An isoleucine lies exposed on a helix of 5-formyltetrahydrofolate cyclo-ligase from Lactobacillus, with acidic residues close by. Around it is the largely helical site that our 70-residue minibinder is modelled against.

The target: MLIMKKKELRQRQIHRLQEFAKKDRKVEEDILLQNKFLANSLLEGVKTIGVTCPLNFEIDNQIIIEQARREGIKTYLAKSYPDKRMDFVYFDEQTQLKKSNFGILEVANPIEINNQLDLLLVPGLAFSKASHDRLGFGGGYYDRFLAEHNCKTVSLVNSVMLFDTPAWPIEETDRQVGELIALTK

The starting binder: RPADLDFAIDYAIKAAKEYAEERGVDARRFRRSFEEIRRELRRRRSSLTVEEIARRLSEFVRDIREAVDQ

The predicted pose of the binder on its target:
Amino acid sequence: MLIMKKKELRQRQIHRLQEFAKKDRKVEEDILLQNKFLANSLLEGVKTIGVTCPLNFEIDNQIIIEQARREGIKTYLAKSYPDKRMDFVYFDEQTQLKKSNFGILEVANPIEINNQLDLLLVPGLAFSKASHDRLGFGGGYYDRFLAEHNCKTVSLVNSVMLFDTPAWPIEETDRQVGELIALTK
Amino acid sequence: RPADLDFAIDYAIKAAKEYAEERGVDARRFRRSFEEIRRELRRRRSSLTVEEIARRLSEFVRDIREAVDQ
């Protein structure tokens, strides 16, 4: 098994995901993964869910957000700060969004912060099926957040993101994800 | 419990609109196509698996992308 440097694997994964985003299969997997999330009853008992606004090569989460709102679940959108902190800010269909200095959509006029989430959708570039290890974008934002806040975590993992075991070094500060939703065959 | 069919259709329509917008094509050109895919899948809902619905929606997005590229 080859182990790549994290920076090198991140660059490779971003390129692979960007190429995958051009294919029909991307749309198909986005729908299947979100449906599998819902079919596994992951919203049962959840009152608060944290999400990000995905980049175009990341997995879409709009189906989950819309279903959560129908069930009366409050949705919170990640807001990142330069010092690697994150807050989760309430948002709904009427909430205005703006691009941050990091190029990610965030709530334009934050009203309510809640970092005590029942469920957190955790983004990443690669995930290990065997160990639930995650390779993120390199800022350490989610690893820091999860070190400071207990919540249930789940990731949607498409065919490009899924590895049997980690192909990257695992560091002490790296956080595993509680549940992985992936497609089988 | 599985996702609401309309949410999946809405996602596919959004994906098609975004592709068109990125290329300077007015998504209103495809308004009838958006209405037709929703009508088709609502009619066929009870006869299709979730995998078949996802595949049909991905094919729909591909067809719009090809039309945009022409």

Every structure and outcome here is a computational estimate, and none has been measured in the laboratory.

The isoleucine is the target's Ile31. Binder helix 3 covers it with Ala54 and Leu57, and helix 1 approaches with Tyr11. Beside that tyrosine, binder Phe7 lies against the target's Ile63, Glu66, Gln67 and Arg70, while the binder's N-terminal loop reaches Asn35 and Glu71. Each mutant is built on the best design so far, the incumbent, and compared with it.

What happens with Y11I/R62N? The mutant ranks far worse. Binder Tyr11 spans the target's Val27, Asp30, Ile31, Asp60 and Ile63 and hydrogen-bonds to Asp30, whereas the shorter isoleucine reaches only Asp60 and Ile63. On helix 3, Asn62 still touches the target's Asp24 but lacks arginine's salt bridge to it. Either loss could be responsible.

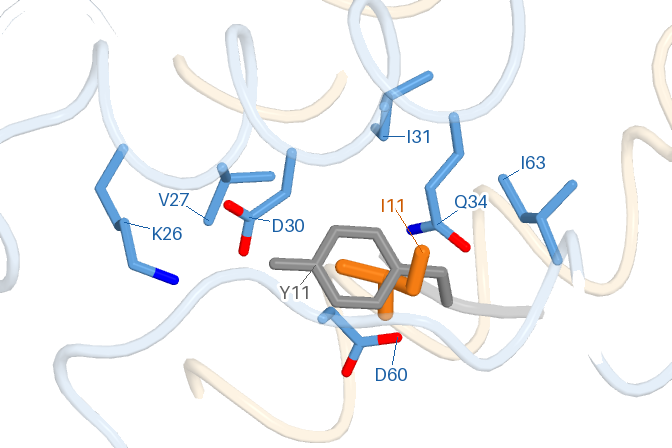
Y11I, with the old side chain gray, the new one orange, and target residues including Val27, Asp30, Ile31, Asp60 and Ile63 blue. In every panel, a dashed line is a polar contact in that particular model; only those that persist from model to model count as bonds in the text.

How does E35R/S58A compare? It is predicted to be beneficial and becomes the incumbent. Binder position 35, on helix 2, has no lasting contact with the target as either residue. Ala58 meets the target's Asp24, Val27 and Glu28, just as serine does. Alanine favors helices and arginine may suit this acidic site from a distance, but the contacts do not explain the gain.

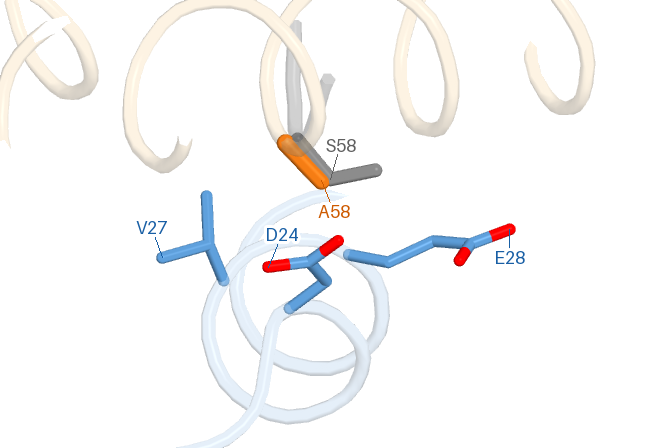
S58A beside the target's Asp24, Val27 and Glu28.

What does A3R do in the N-terminal loop? Predicted affinity falls sharply. Binder Ala3 rests against the target's Asn35 and hydrogen-bonds to it through its own backbone. Arg3 keeps neither interaction and finds no stable replacement, which suggests that a long, charged side chain cannot settle here.

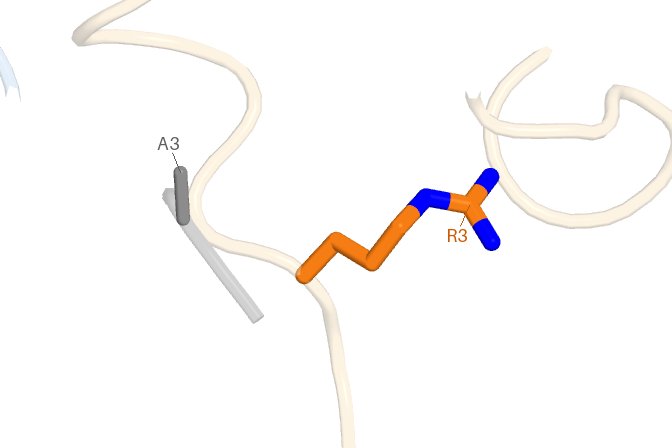
A3R, with the old binder laid onto the new pose and no target residue near enough to draw.

Where does D4P/K14R leave us? This pair is expected to help, and both changes are carried forward. Binder Pro4 gives up aspartate's salt bridge to the target's Arg70 and lies against Gln67. On helix 1, Lys14 only grazes Asp60 and Gln62 in the incumbent's model, while Arg14 contacts Gln62 and pairs with Glu66. A stiffer loop and a new ion pair are both plausible causes, and we cannot separate them.

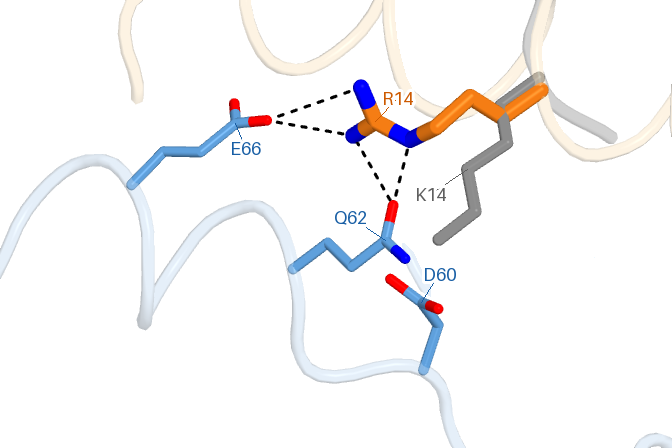
K14R with the target's Asp60, Gln62 and Glu66.

What should we expect of R14Y/R62D? It ranks much worse, and no reliable bound arrangement emerges, so we cannot read new contacts. The changes remove the binder arginines that pair with the target's Glu66 and Asp24. Aspartate would also put a negative charge near Asp24, where repulsion is likely.

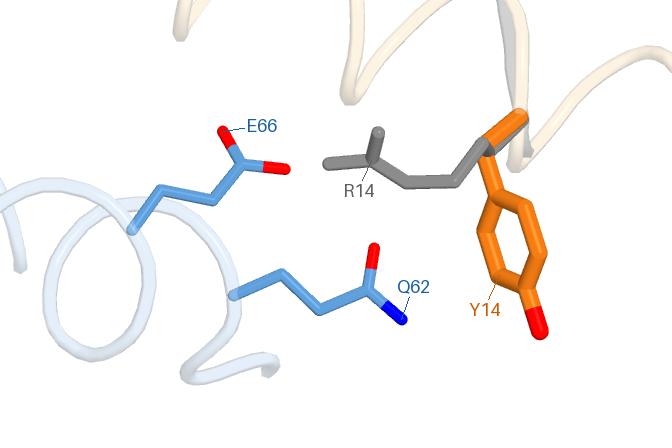
R14Y laid onto the earlier design's pose, near the target's Gln62 and Glu66.

How does R1K/R62H fare? The prediction is strongly deleterious. Binder Arg1 makes a salt bridge with the target's Glu71 and a backbone-to-backbone hydrogen bond with Ala39. Lysine loses both and sits near the similarly charged Arg70. His62, usually uncharged, offers Asp24 a hydrogen bond in place of a salt bridge. These substitutions look conservative, yet neither reproduces arginine's ion pair.

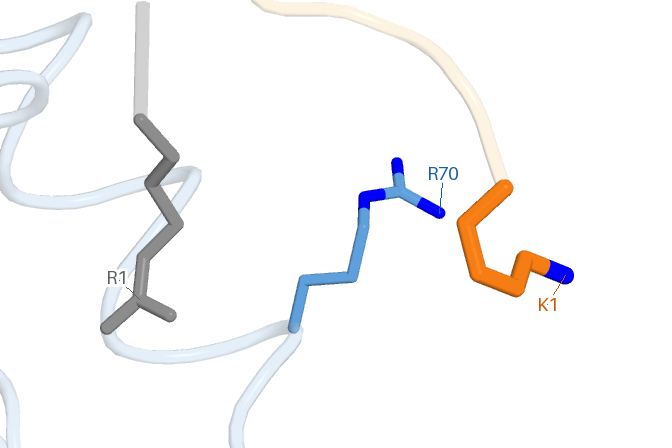
R1K near the target's Arg70, with the old binder laid onto the new pose.

And R1E/R55H? Predicted affinity falls. Binder Glu1 has no dependable partner, as we might expect of an acid replacing the residue that pairs with the target's Glu71. On helix 3, Arg55 bridges to the target's Glu28 but also lies near the positive Arg25. Histidine relieves that possible repulsion, yet hardly reaches Glu28, so a second salt bridge goes too.

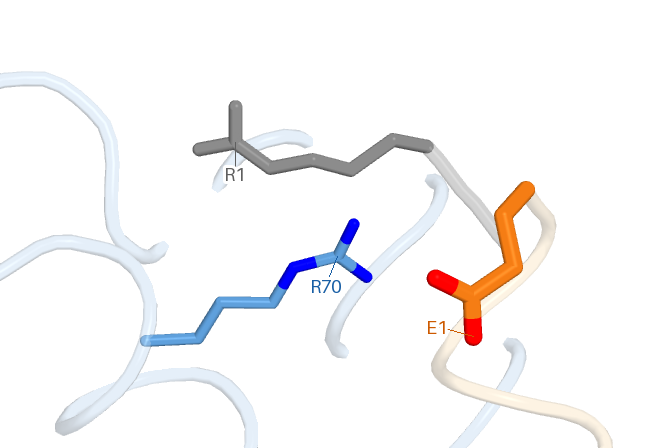
R1E and the target's Arg70, with the old binder laid onto the new pose.

What is the effect of L57E on helix 3? It is expected to hurt badly. Binder Leu57 and its replacement both lie against the target's Ile31, but glutamate brings a charge to a hydrocarbon surface, probably shedding water without gaining a partner. The binder's N-terminal loop also loses its hold on Asn35 and Ala39. A contact can survive while its chemistry becomes unsuitable.

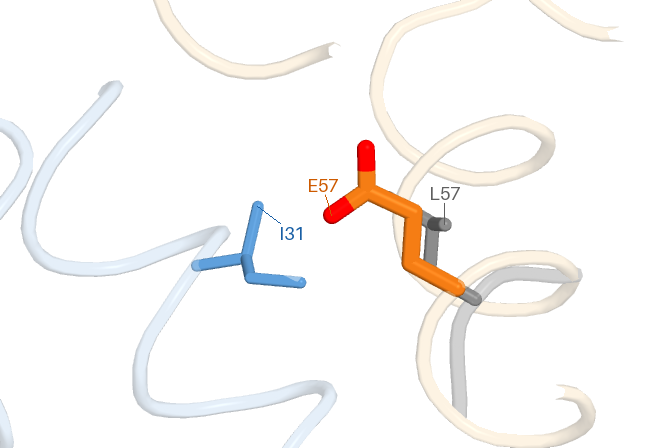
L57E against the target's Ile31.

What comes of R1A/Y11Q? This mutant ranks well below the incumbent. Binder Ala1 retains none of arginine's links to the target's Ala39 and Glu71. Gln11 finds a hydrogen bond to Gln34 and stays against Asp60 and Ile63, but abandons Val27, Asp30 and Ile31. The new bond evidently does not offset the combined losses.

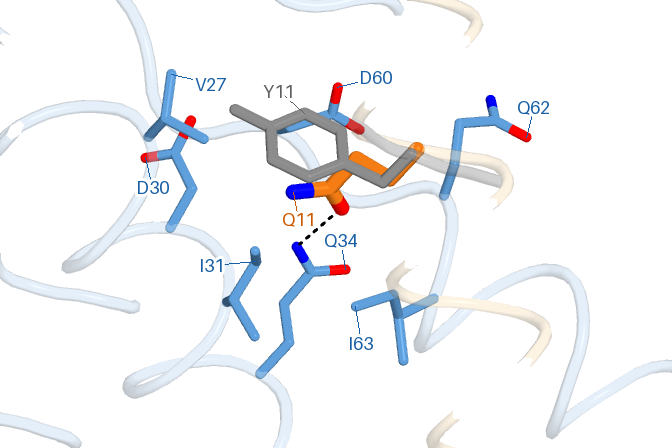
Y11Q among target residues including Val27, Asp30, Ile31, Gln34, Asp60 and Ile63.

Which way does P4A/E51D go? Predicted affinity drops steeply. Binder position 51 only brushes the target's Glu28 and Leu32 with either acid. Ala4 leaves proline's place against Gln67 and scarcely meets Asn35, while binder Arg1 and Ala3 lose their polar links to the target. Perhaps proline holds the loop in shape, although aspartate could also weaken helix 3.

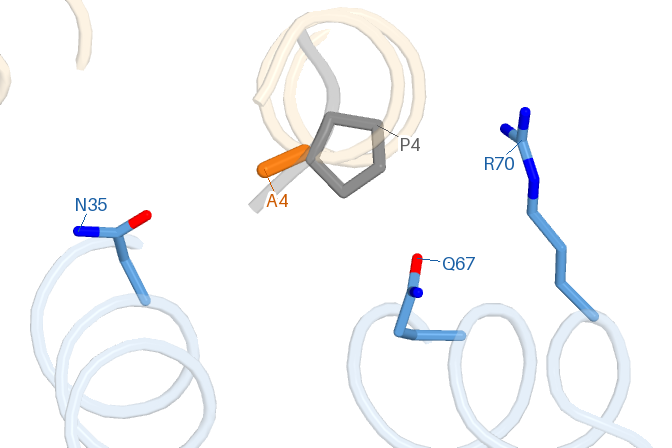
P4A with the target's Asn35, Gln67 and Arg70.

What about R62Y alone? It is predicted to be highly deleterious. Binder Tyr62 still lies against the target's Asp24 but cannot form a salt bridge. Binder Arg55 picks up a bridge to Asp24, yet on helix 1 Phe7 loses the target's Ile63 and Tyr11 loses Val27. This single change isolates position 62 and suggests that its positive charge helps seat the whole binder.

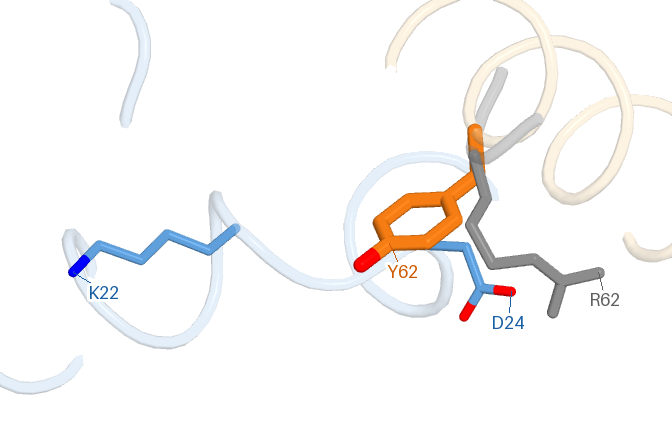
R62Y beside the target's Lys22 and Asp24.

How does the model judge R62A/R65E? It ranks the pair far worse and cannot place the binder with confidence. In the incumbent, binder Arg62 pairs with the target's Asp24, and Arg65 hydrogen-bonds to the backbone of Ala21. Alanine cannot make the first link, and glutamate cannot donate the second. The added negative charge may also be unwelcome near Asp24.

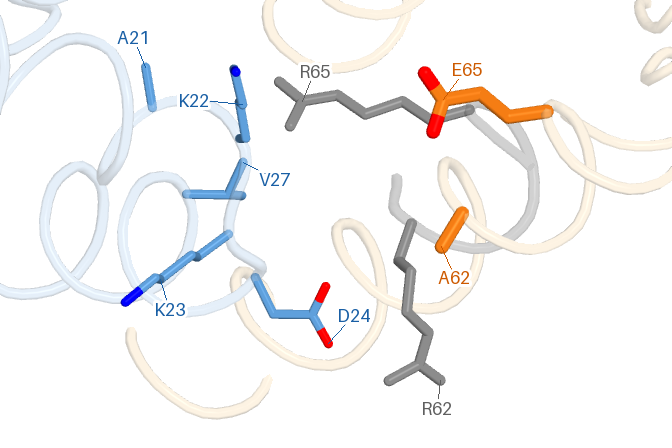
R62A/R65E laid onto the earlier design's pose, by the target's Ala21, Lys22, Lys23, Asp24 and Val27.

What does Y11R bring? A large fall in predicted affinity. Binder Arg11 gains a salt bridge to the target's Asp60 and touches Gln62, but gives up Val27, Asp30, Ile31 and Ile63. Binder Arg1 also loses Ala39 and Glu71. Isoleucine, glutamine and arginine all forfeit Val27, Asp30 and Ile31, so tyrosine's broad ring and hydroxyl appear to suit this mixed surface better than any of them.

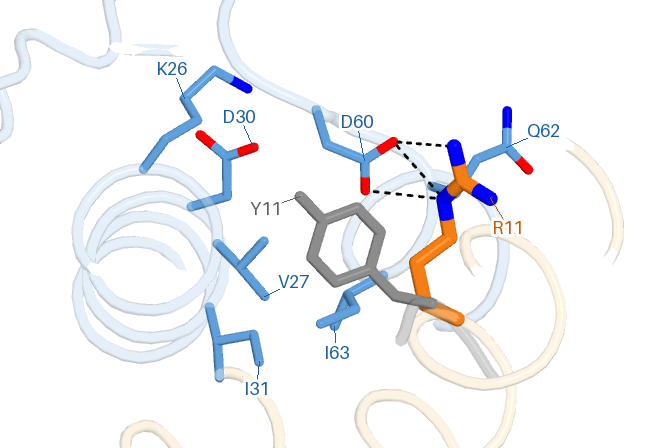
Y11R among target residues including Val27, Asp30, Ile31, Asp60, Gln62 and Ile63.

Where does A3P/A8H land? It is predicted to be neutral, so the incumbent stays. Binder Pro3, which has no backbone NH to donate, trades the target's Asn35 for Leu38 and Ile63. On helix 1, where Ala8 only skims Ile31 and Ile63, His8 contacts both and hydrogen-bonds to Asn35. Binder Tyr11, meanwhile, loses Ile63. The gains and losses may simply cancel.

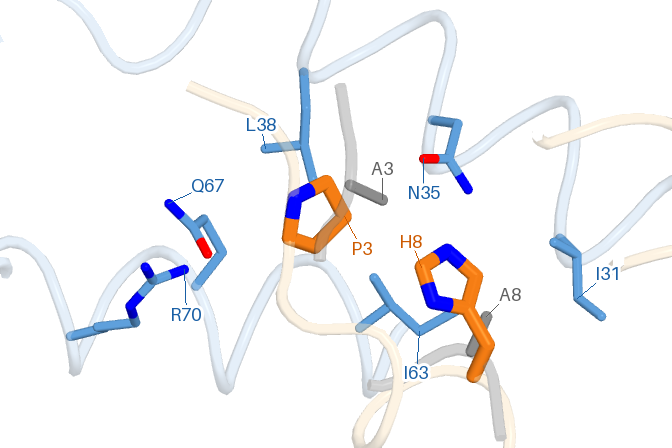
A3P/A8H with target residues including Ile31, Asn35, Leu38 and Ile63.

What follows from A3L? Predicted affinity rises, and we have a new incumbent. Binder Leu3 keeps alanine's contact and backbone hydrogen bond with the target's Asn35 while extending to Ile31. Binder Arg1 loses its bond to Ala39 but settles against Leu38, Leu43 and Glu71. Since arginine fares poorly at position 3, the benefit probably comes from nonpolar bulk rather than size alone.

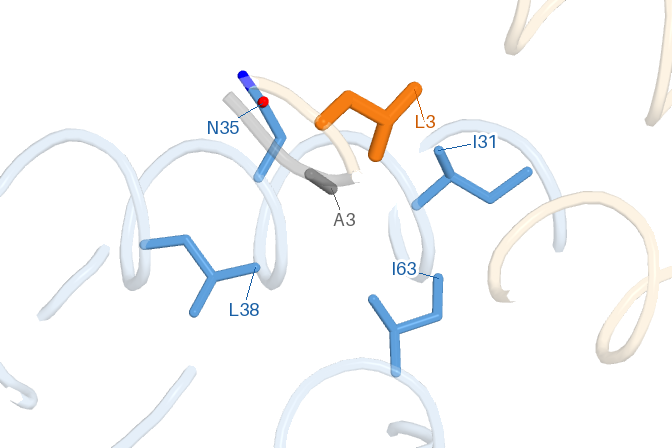
A3L with the target's Ile31, Asn35, Leu38 and Ile63.

What do we make of L57W/V61F? The pair is expected to hurt severely, and it yields no trustworthy model of the complex. In the incumbent, binder Leu57 meets the target's Ile31 and Val61 meets Val27. Both replacements are hydrophobic but much larger, so they may crowd the interface or disturb the binder's own core.

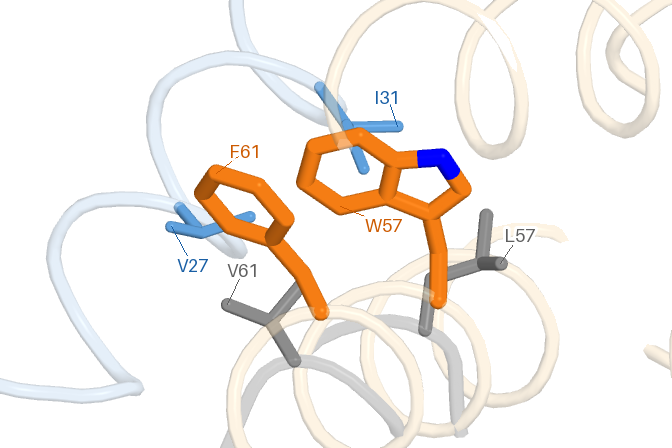
L57W/V61F laid onto the earlier design's pose, with the target's Val27 and Ile31.

The best design overall carries A3L/D4P/K14R/E35R/S58A. It ranks far better than the start, and its interface is predicted with confidence.

Its sequence: RPLPLDFAIDYAIRAAKEYAEERGVDARRFRRSFREIRRELRRRRSSLTVEEIARRLAEFVRDIREAVDQ

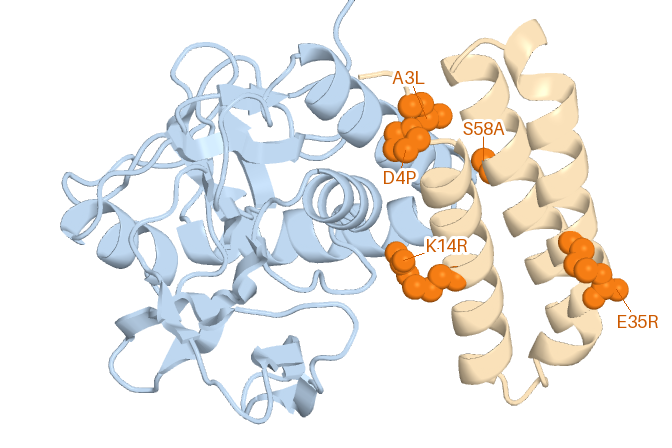
The final complex, with the target pale blue, the binder pale orange and side chains that differ from the start as orange spheres.

So what does this target want? The predictions favor a close nonpolar fit over its Val27 and Ile31, supplied by binder Leu3, Ala54, Leu57, Ala58 and Val61. They favor tyrosine at binder position 11, spanning that patch and hydrogen-bonding to Asp30, with the unvaried Phe7 alongside on Ile63. In the loop, they favor a backbone hydrogen bond from position 3 to Asn35, and proline at position 4, which finishes against Leu38 and Ile63.

Around the edge, the models favor binder arginines: Arg62 for the target's Asp24, Arg1 for Glu71, Arg14 for Asp60 or Glu66 depending on the model, and Arg65 for the backbone of Ala21. Only Arg62 is supported by a change made alone. The predictions argue against removing these charges, replacing Tyr11, putting arginine at position 3 or glutamate at 57, and enlarging 57 and 61 together into aromatic rings.